Designing an antibody Fv against 2-amino-4-hydroxy-6-hydroxymethyldihydropteridine pyrophosphokinase

The starting design is an antibody Fv that sits on its target, a folate-pathway enzyme, mainly through CDR-H3 and the VL loops. All structures and effects on binding here are computed predictions, not measurements.

Target sequence: MSLDNTTAYLLLGGNLGNRVQNLKDAIAFLAQDAGEIIAQSAVYETAAWGKTDQPAFLNQAVAIETQLTALELLEKALNIEEKLGRIRLEKWGERLIDIDLILFGEEIINIESKLNIPHPYMQDRKFVMKPLAEIAPNVIHPILKKTIFELNCNILDDLNVIKIH

Starting design: VH: EVQLVESGGGVVQPGGSLRLSCAVSGFTVSKVEMHWVRQAPGKGLDWVSLIRYDSGEKYYADSVKGRFTISRDSSKNSLYLQMNSLRTEDTALYYCAKSILRGKLGRPLGLDIWGQGTMVTVSS VL: DIQMTQSPSSLSASVGDRVTITCRASQSIHFFLNWYQQKPGKAPKLLIYVASLLASGVPSRFSGSGSGTDFTLTISSLQPEDFATYYCQQDSESPGTFGPGTKVDIK

The predicted pose of the binder on its target:
Amino acid sequence: MSLDNTTAYLLLGGNLGNRVQNLKDAIAFLAQDAGEIIAQSAVYETAAWGKTDQPAFLNQAVAIETQLTALELLEKALNIEEKLGRIRLEKWGERLIDIDLILFGEEIINIESKLNIPHPYMQDRKFVMKPLAEIAPNVIHPILKKTIFELNCNILDDLNVIKIH
Amino acid sequence: EVQLVESGGGVVQPGGSLRLSCAVSGFTVSKVEMHWVRQAPGKGLDWVSLIRYDSGEKYYADSVKGRFTISRDSSKNSLYLQMNSLRTEDTALYYCAKSILRGKLGRPLGLDIWGQGTMVTVSS
Amino acid sequence: DIQMTQSPSSLSASVGDRVTITCRASQSIHFFLNWYQQKPGKAPKLLIYVASLLASGVPSRFSGSGSGTDFTLTISSLQPEDFATYYCQQDSESPGTFGPGTKVDIK
Repeated sequence: MSLDNTTAYLLLGGNLGNRVQNLKDAIAFLAQDAGEIIAQSAVYETAAWGKTDQPAFLNQAVAIETQLTALELLEKALNIEEKLGRIRLEKWGERLIDIDLILFGEEIINIESKLNIPHPYMQDRKFVMKPLAEIAPNVIHPILKKTIFELNCNILDDLNVIKIH
Repeated sequence: EVQLVESGGGVVQPGGSLRLSCAVSGFTVSKVEMHWVRQAPGKGLDWVSLIRYDSGEKYYADSVKGRFTISRDSSKNSLYLQMNSLRTEDTALYYCAKSILRGKLGRPLGLDIWGQGTMVTVSS
Repeated sequence: DIQMTQSPSSLSASVGDRVTITCRASQSIHFFLNWYQQKPGKAPKLLIYVASLLASGVPSRFSGSGSGTDFTLTISSLQPEDFATYYCQQDSESPGTFGPGTKVDIK
């Protein structure tokens, strides 16, 4: 274990309940259980995936300075999701809170479908890249060797991602 | 309501073929990771195959590789298992099941919804 | 393939007893371990995933712990409806192998 902290980047999201409060609560649990929150993006709103009768998603990127490994951080994130409420969702789309690991320092980690860092398609997803570029524009993607700012500028995804806070 | 209903089981001779179906309701079959798991009478659970929601990549237990093919049909919202060159040791109750998906980027976890199973008996 | 073993293969216990079942993987699976309960004539039911997280609707008397290669399912106060066979399963990698099961009989 290194004595130094690692900066990890997380994407928080959800479309159920008090969406803003759920994001705030998730950040509070992360600060308690996982490390120091060193940056938060604005809150962004996107349309729900695949169902027009679902509430829109809110997404927020956070940067955390942590002494945990990426797997330990994933375990904490899964626990926080459970603490904030488990809702058995119809096939897709409706979630109380999701906490996704996007980047963990410069590490490249692949545990089949369980943990992939960097996420292999993050650069194609505006709901990931727009909030991430707000707080980490100069971070270099360890595989693509481009900054988050550059990757965000090149996104072809036309989904509306609108800042609301 | 989320529901999985298997069908297509039966009695066949060694070397025969069967196609199992799993009718999916309450969610779209291509949007979750789907599994086949079997259980021989009086025995434990034996994982058979999966198909990933994202890539559609397929995985098989060594004991069935080359003989079984998993597939899905979104228009019928169904999962299938084509079983060829059946052996007596393939005799089992066959379940379809779906994984939990977590995260906006879709991380599969444990198998939270199971069907009731369809019985396959391979005997001479 | 990752081999999973369970201990004991069977046990008998009284209502109210604390029951502990262990599961061991042939190599590290980190925390990617699930526990299932199966009653006779029924499909398996997910109890615990990610080694320690309770599935929806599972009573709090069930708990899971462990990481790496050694894992434990605990029933803190056994109830009559807990008569069943319990299976662990790793899903760290394909194939997602199951343990051989532990049968719990109520005295």

Numbering is sequential along each chain. Binder residues are marked VH or VL, and all others belong to the target. VL Phe31, Phe32, Val50 and Leu53 rest on a helix bearing Leu71, Leu74 and Leu78. CDR-H3 reaches Glu81, Asp100, His119 and Phe127, while both chains hold the stretch from Glu112 to Lys114. Each design is made from the current lead, initially the starting design, and compared with it.

1. What happens with VH R52Y and VL H30I, where the arginine lies against Ser113 and the histidine against Leu71? Result: The design scores far below the lead. The model cannot place it reliably, so contacts offer no explanation.

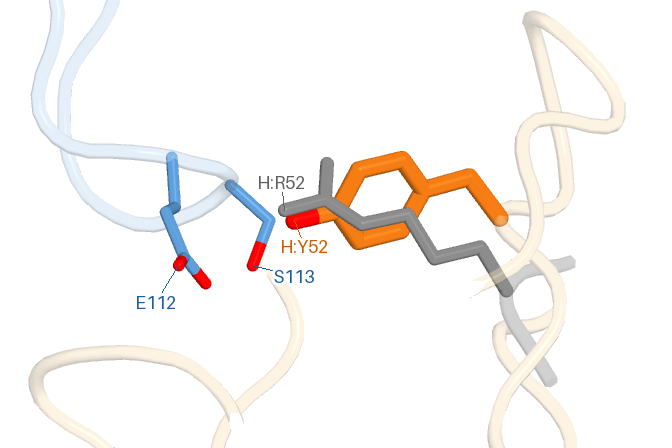
VH R52Y near Glu112 and Ser113, with the old side chain gray, the new one orange and target residues blue. Each close-up shows one of several predicted models, with close polar atoms joined by dashes; the discussion ignores those that don't recur across predictions.

2. VL Phe31 and Phe32 cover Leu71 and Leu74, also touching Glu75 and Lys114 respectively, while VH Phe27 and Thr28 make no lasting contact. How do VH F27W and T28S fare with VL F31L and F32Y? Result: They score far below the lead, in a different pose. VL Leu31 now meets Glu82, VL Tyr32 hydrogen-bonds to Glu81, and VH Trp27 touches Gly50 and Lys51. Disturbing the aromatic cover on the leucines may be responsible, though four mutations share the outcome.

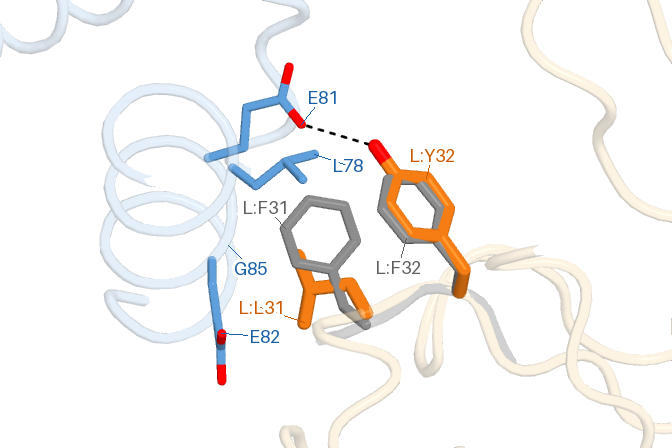
VL F31L and F32Y near Leu78, Glu81 and Glu82, with the designs superimposed.

3. VH Pro108 touches Ser113 and bonds through its backbone to Lys114, and VL His30 touches Leu71. What do VH P108T and VL H30Y do? Result: This design scores above the lead and replaces it. VL Tyr30 stays on Leu71, and VH Thr108 adds hydrogen bonds to Ser113, one between backbones. Unlike proline, threonine has a backbone NH to donate, which plausibly helps, although neither mutation is tested alone.

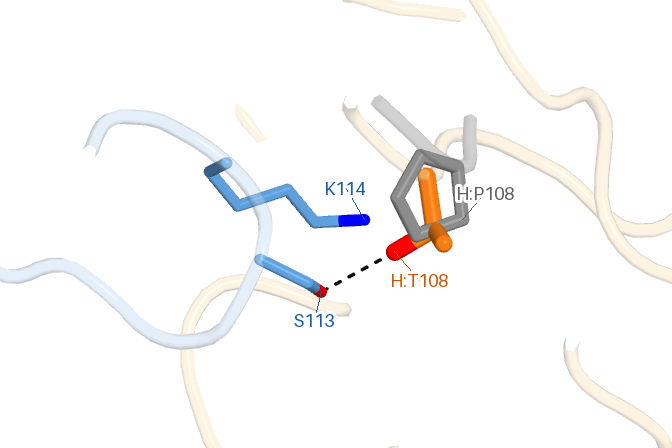
VH P108T beside Ser113 and Lys114.

4. What follows from VH K104A and VL S94D? The lysine lies against Phe57 and Phe127 with its backbone bonded to Asp100, and the serine hydrogen-bonds to Glu112. Result: The design scores level with the lead, which stays. VH Ala104 keeps the backbone bond and Phe127, suggesting that the long side chain is dispensable. VL Asp94 lets go of Glu112, but VH Tyr59 picks it up.

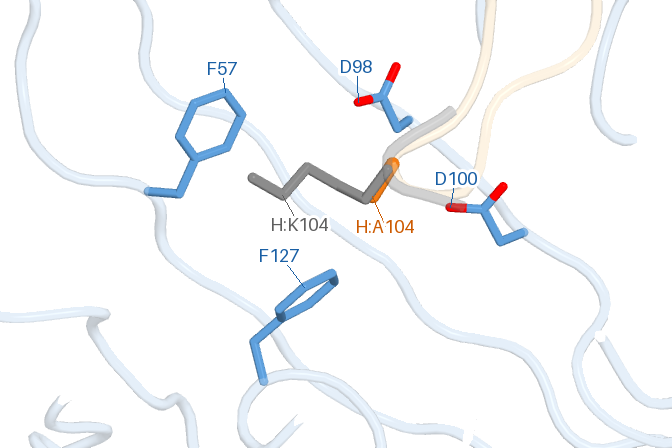
VH K104A among Phe57, Asp100 and Phe127.

5. VL Phe31 spans Leu71, Leu74 and Glu75, and VL Ser94 bonds to Glu112. How does the design respond to VL F31L and S94G? Result: It scores below the lead. VL Leu31 retains only Glu75, and VL Gly94 has no stable contact. Since design 4 tolerates losing the serine's bonds, the uncovered leucines are the likelier cause.

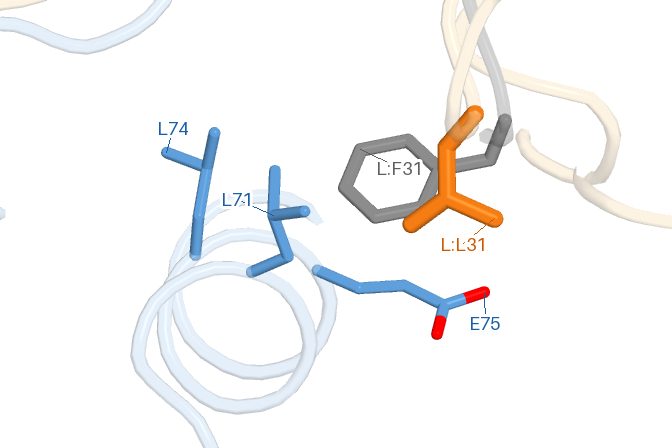
VL F31L beside Leu71, Leu74 and Glu75.

6. What about VH G103K, K104S and T108W with VL Y30I? VH Gly103 grazes Arg95, Asp98 and Asp100, VH Lys104 meets Phe57, Asp100 and Phe127, VH Thr108 bonds to Ser113 and Lys114, and VL Tyr30 touches Leu71. Result: The combination scores far below the lead, with no dependable pose. Bulk at VH 103 or 108 might crowd the interface, but there are no contacts to confirm this.

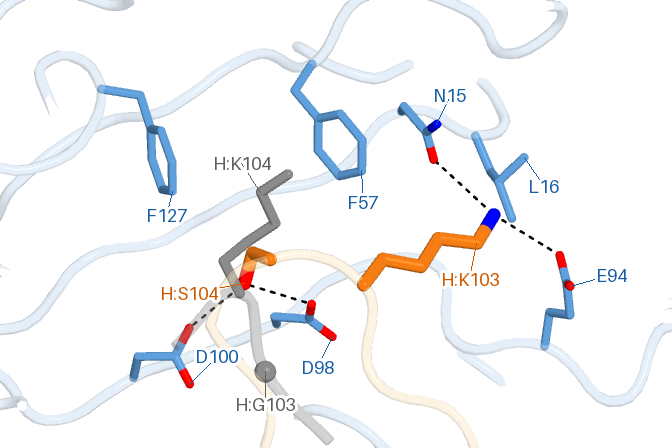
VH K104S and G103K near Phe57, Asp98, Asp100 and Phe127.

7. VH Arg52 hydrogen-bonds to Ser113, and VH Arg102 forms salt bridges with Glu81 and Glu82 while lying against the like-charged Arg95. What is the effect of VH R52S and R102N? Result: The design scores about even with the lead and is set aside. VH Ser52 loses contact, while VH Asn102 hydrogen-bonds to Glu81. Relief from repulsion by Arg95 may offset the lost salt bridges.

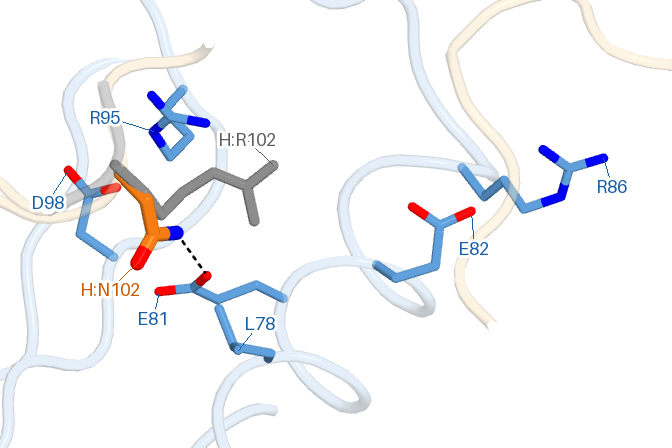
VH R102N near Glu81, Glu82 and Arg95.

8. VH Asp54 has no regular partner, and VH Leu109 only brushes Leu78 and Lys114. How do VH D54V and L109D fare? Result: The score is essentially unchanged, as is the lead. VH Val54 grazes Arg125, and VH Asp109 grazes Arg86 and Lys114. Both positions seem peripheral, though some neighbouring CDR-H3 contacts change.

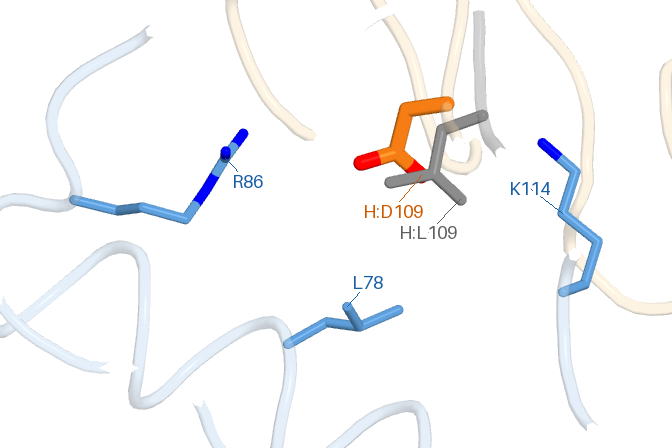
VH L109D near Leu78, Arg86 and Lys114.

9. What do VH L105F and VL S92L bring? The leucine contacts Asp100, His119 and Val128, with a backbone bond to His119, and the serine skims Ile111 and Glu112. Result: Scoring above the lead, this design takes over. VH Phe105 gives up Asp100 and the backbone bond but sits against Ile102, His119 and Val128. VL Leu92 remains marginal, so the ring's fit in this largely nonpolar pocket is the more likely explanation.

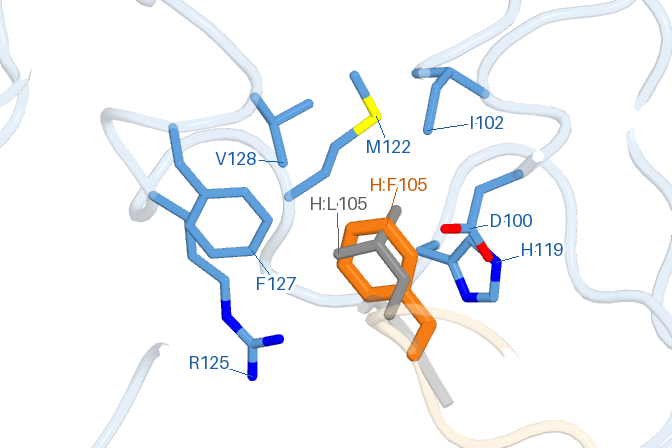
VH L105F among Ile102, His119 and Val128.

10. VH Phe105 occupies that pocket, while VH Arg107 lies along Leu74 and Lys114 and forms a salt bridge with Asp100. What happens with VH F105N and R107G? Result: The design scores below the lead, and its pose moves. VH Asn105 keeps His119 and bonds to Arg125, but leaves Ile102 and Val128. VH Gly107 only brushes Ser113. Removing two large side chains probably leaves the site underfilled.

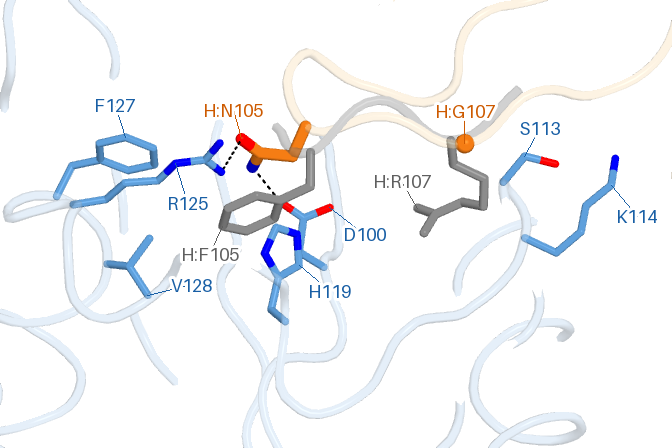
VH F105N and R107G near Asp100, Lys114, His119 and Val128.

11. VH Lys104 contacts Phe57, Asp100 and Phe127, and VH Thr108 holds Ser113 and Lys114. Where do VH K104R and T108S land? Result: They score on a par with the lead and are not kept. VH Arg104 adds a hydrogen bond to Asn59, and VH Ser108 loses its side-chain hold on Ser113. Both keep their backbone bonds, which may matter more.

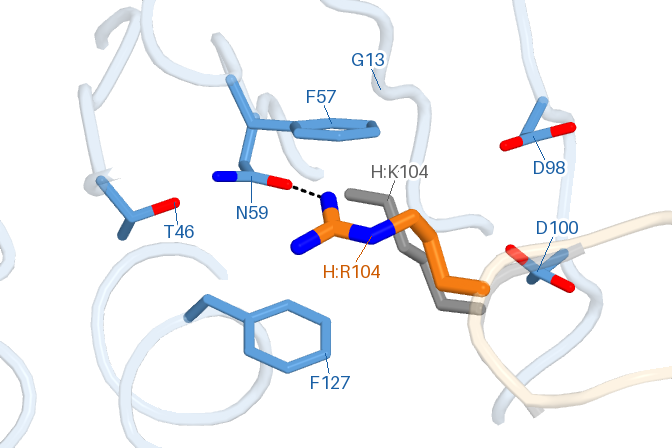
VH K104R near Phe57, Asn59, Asp100 and Phe127.

12. VH Phe27 now rests on Trp92, and VH Gly103 sits at the edge of contact with Asp98 and Asp100. What comes of VH F27W and G103R? Result: The pair scores far below the lead, with a displaced pose. VH Trp27 merely grazes Glu94, VH Arg103 meets Phe57, and the backbone bond from VH Lys104 to Asp100 disappears. VH 103 may lack room for a long side chain, but F27W also appears in design 2, so either could be responsible.

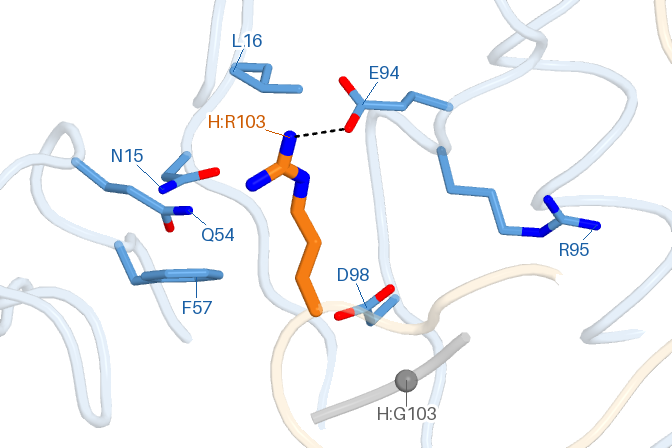
VH G103R near Phe57, Arg95 and Asp98, with the designs superimposed.

13. How do VH K31D and T108V compare, given that the lysine touches Trp92 and the threonine hydrogen-bonds to Ser113 and Lys114? Result: The design scores much like the lead, which remains. VH Asp31 has little contact with Trp92. VH Val108 keeps the packing on Ser113 and both backbone bonds, suggesting that the hydroxyl is optional.

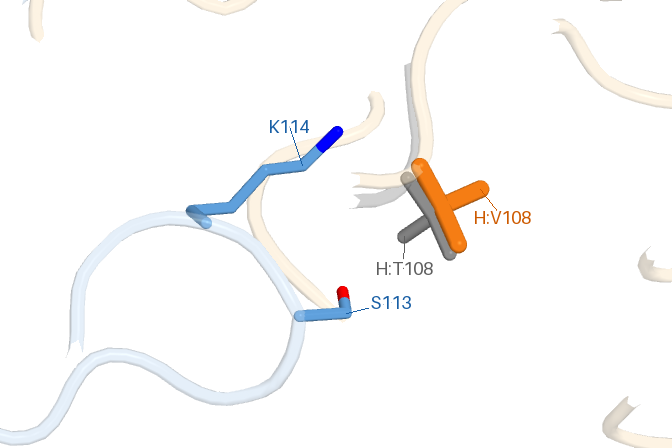
VH T108V beside Ser113 and Lys114.

14. What happens with VH E57K, L101M, K104V and R107Y? VH Glu57 lies near the like-charged Glu112, and the backbone of VH Leu101 bonds to Arg95. VH Lys104 contacts Phe57, Asp100 and Phe127, and VH Arg107 contacts Leu74, Asp100 and Lys114. Result: The design scores above the lead and succeeds it. VH Tyr107 lies against Ser113, Lys114, Leu115 and His119 and bonds to the Asn116 backbone. VH Val104 meets Leu11 and Phe127, with backbone bonds to Asp100 and Arg125. VH Lys57 and Met101 make only glancing contacts, and VH Arg102 takes over the Asp100 salt bridge. Closer packing and reduced repulsion may both help, but no single mutation can be credited.

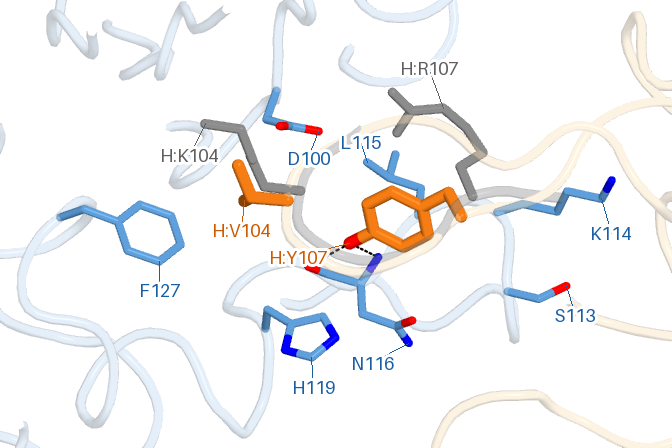
VH R107Y and K104V near Asp100, Leu115, Asn116, His119 and Phe127.

15. VH Met101 skims Arg95, and VL Phe31 still covers Leu71, Leu74 and Glu75. What do VH M101I and VL F31L do? Result: They score below the lead and are dropped. VH Ile101 makes no lasting contact, and VL Leu31 again keeps only Glu75. The echo of design 5 suggests that leucine cannot replace the ring's reach across the helix.

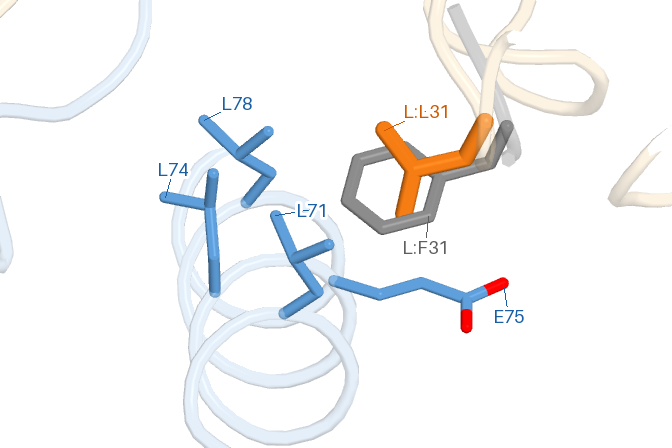
VL F31L beside Leu71, Leu74, Glu75 and Leu78.

The best overall is design 14, which scores far above the start and has a confidently predicted interface. It carries VH E57K, L101M, K104V, L105F, R107Y and P108T, with VL H30Y and S92L.

Final design: VH: EVQLVESGGGVVQPGGSLRLSCAVSGFTVSKVEMHWVRQAPGKGLDWVSLIRYDSGKKYYADSVKGRFTISRDSSKNSLYLQMNSLRTEDTALYYCAKSIMRGVFGYTLGLDIWGQGTMVTVSS VL: DIQMTQSPSSLSASVGDRVTITCRASQSIYFFLNWYQQKPGKAPKLLIYVASLLASGVPSRFSGSGSGTDFTLTISSLQPEDFATYYCQQDLESPGTFGPGTKVDIK

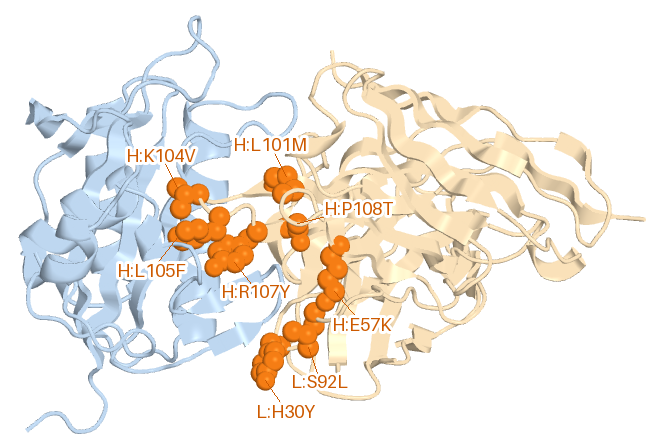
The final complex, with the target pale blue, the binder pale orange and side chains that differ from the start as orange spheres.

The predictions favor aromatic cover on the target's leucine-rich helix, especially phenylalanine at VL 31, flanked by rings at VL 30 and 32. In CDR-H3 they favor phenylalanine at VH 105 against Ile102 and His119, and tyrosine at VH 107 along Ser113 to Asn116, though each arrives with other mutations. Backbone bonds appear to matter more than exact side chains at VH 104, where valine suits Leu11 and Phe127, and at VH 108, where threonine, serine or valine pairs with Ser113. VL Asp91 keeps its salt bridge to Lys114 but is never varied.

The predictions argue against leucine at VL 31 and against shrinking VH 105 and 107 together. Long side chains at VH 103, tryptophan at VH 27 or 108, tyrosine at VH 52 and isoleucine at VL 30 also warrant caution, although each is seen only in combination.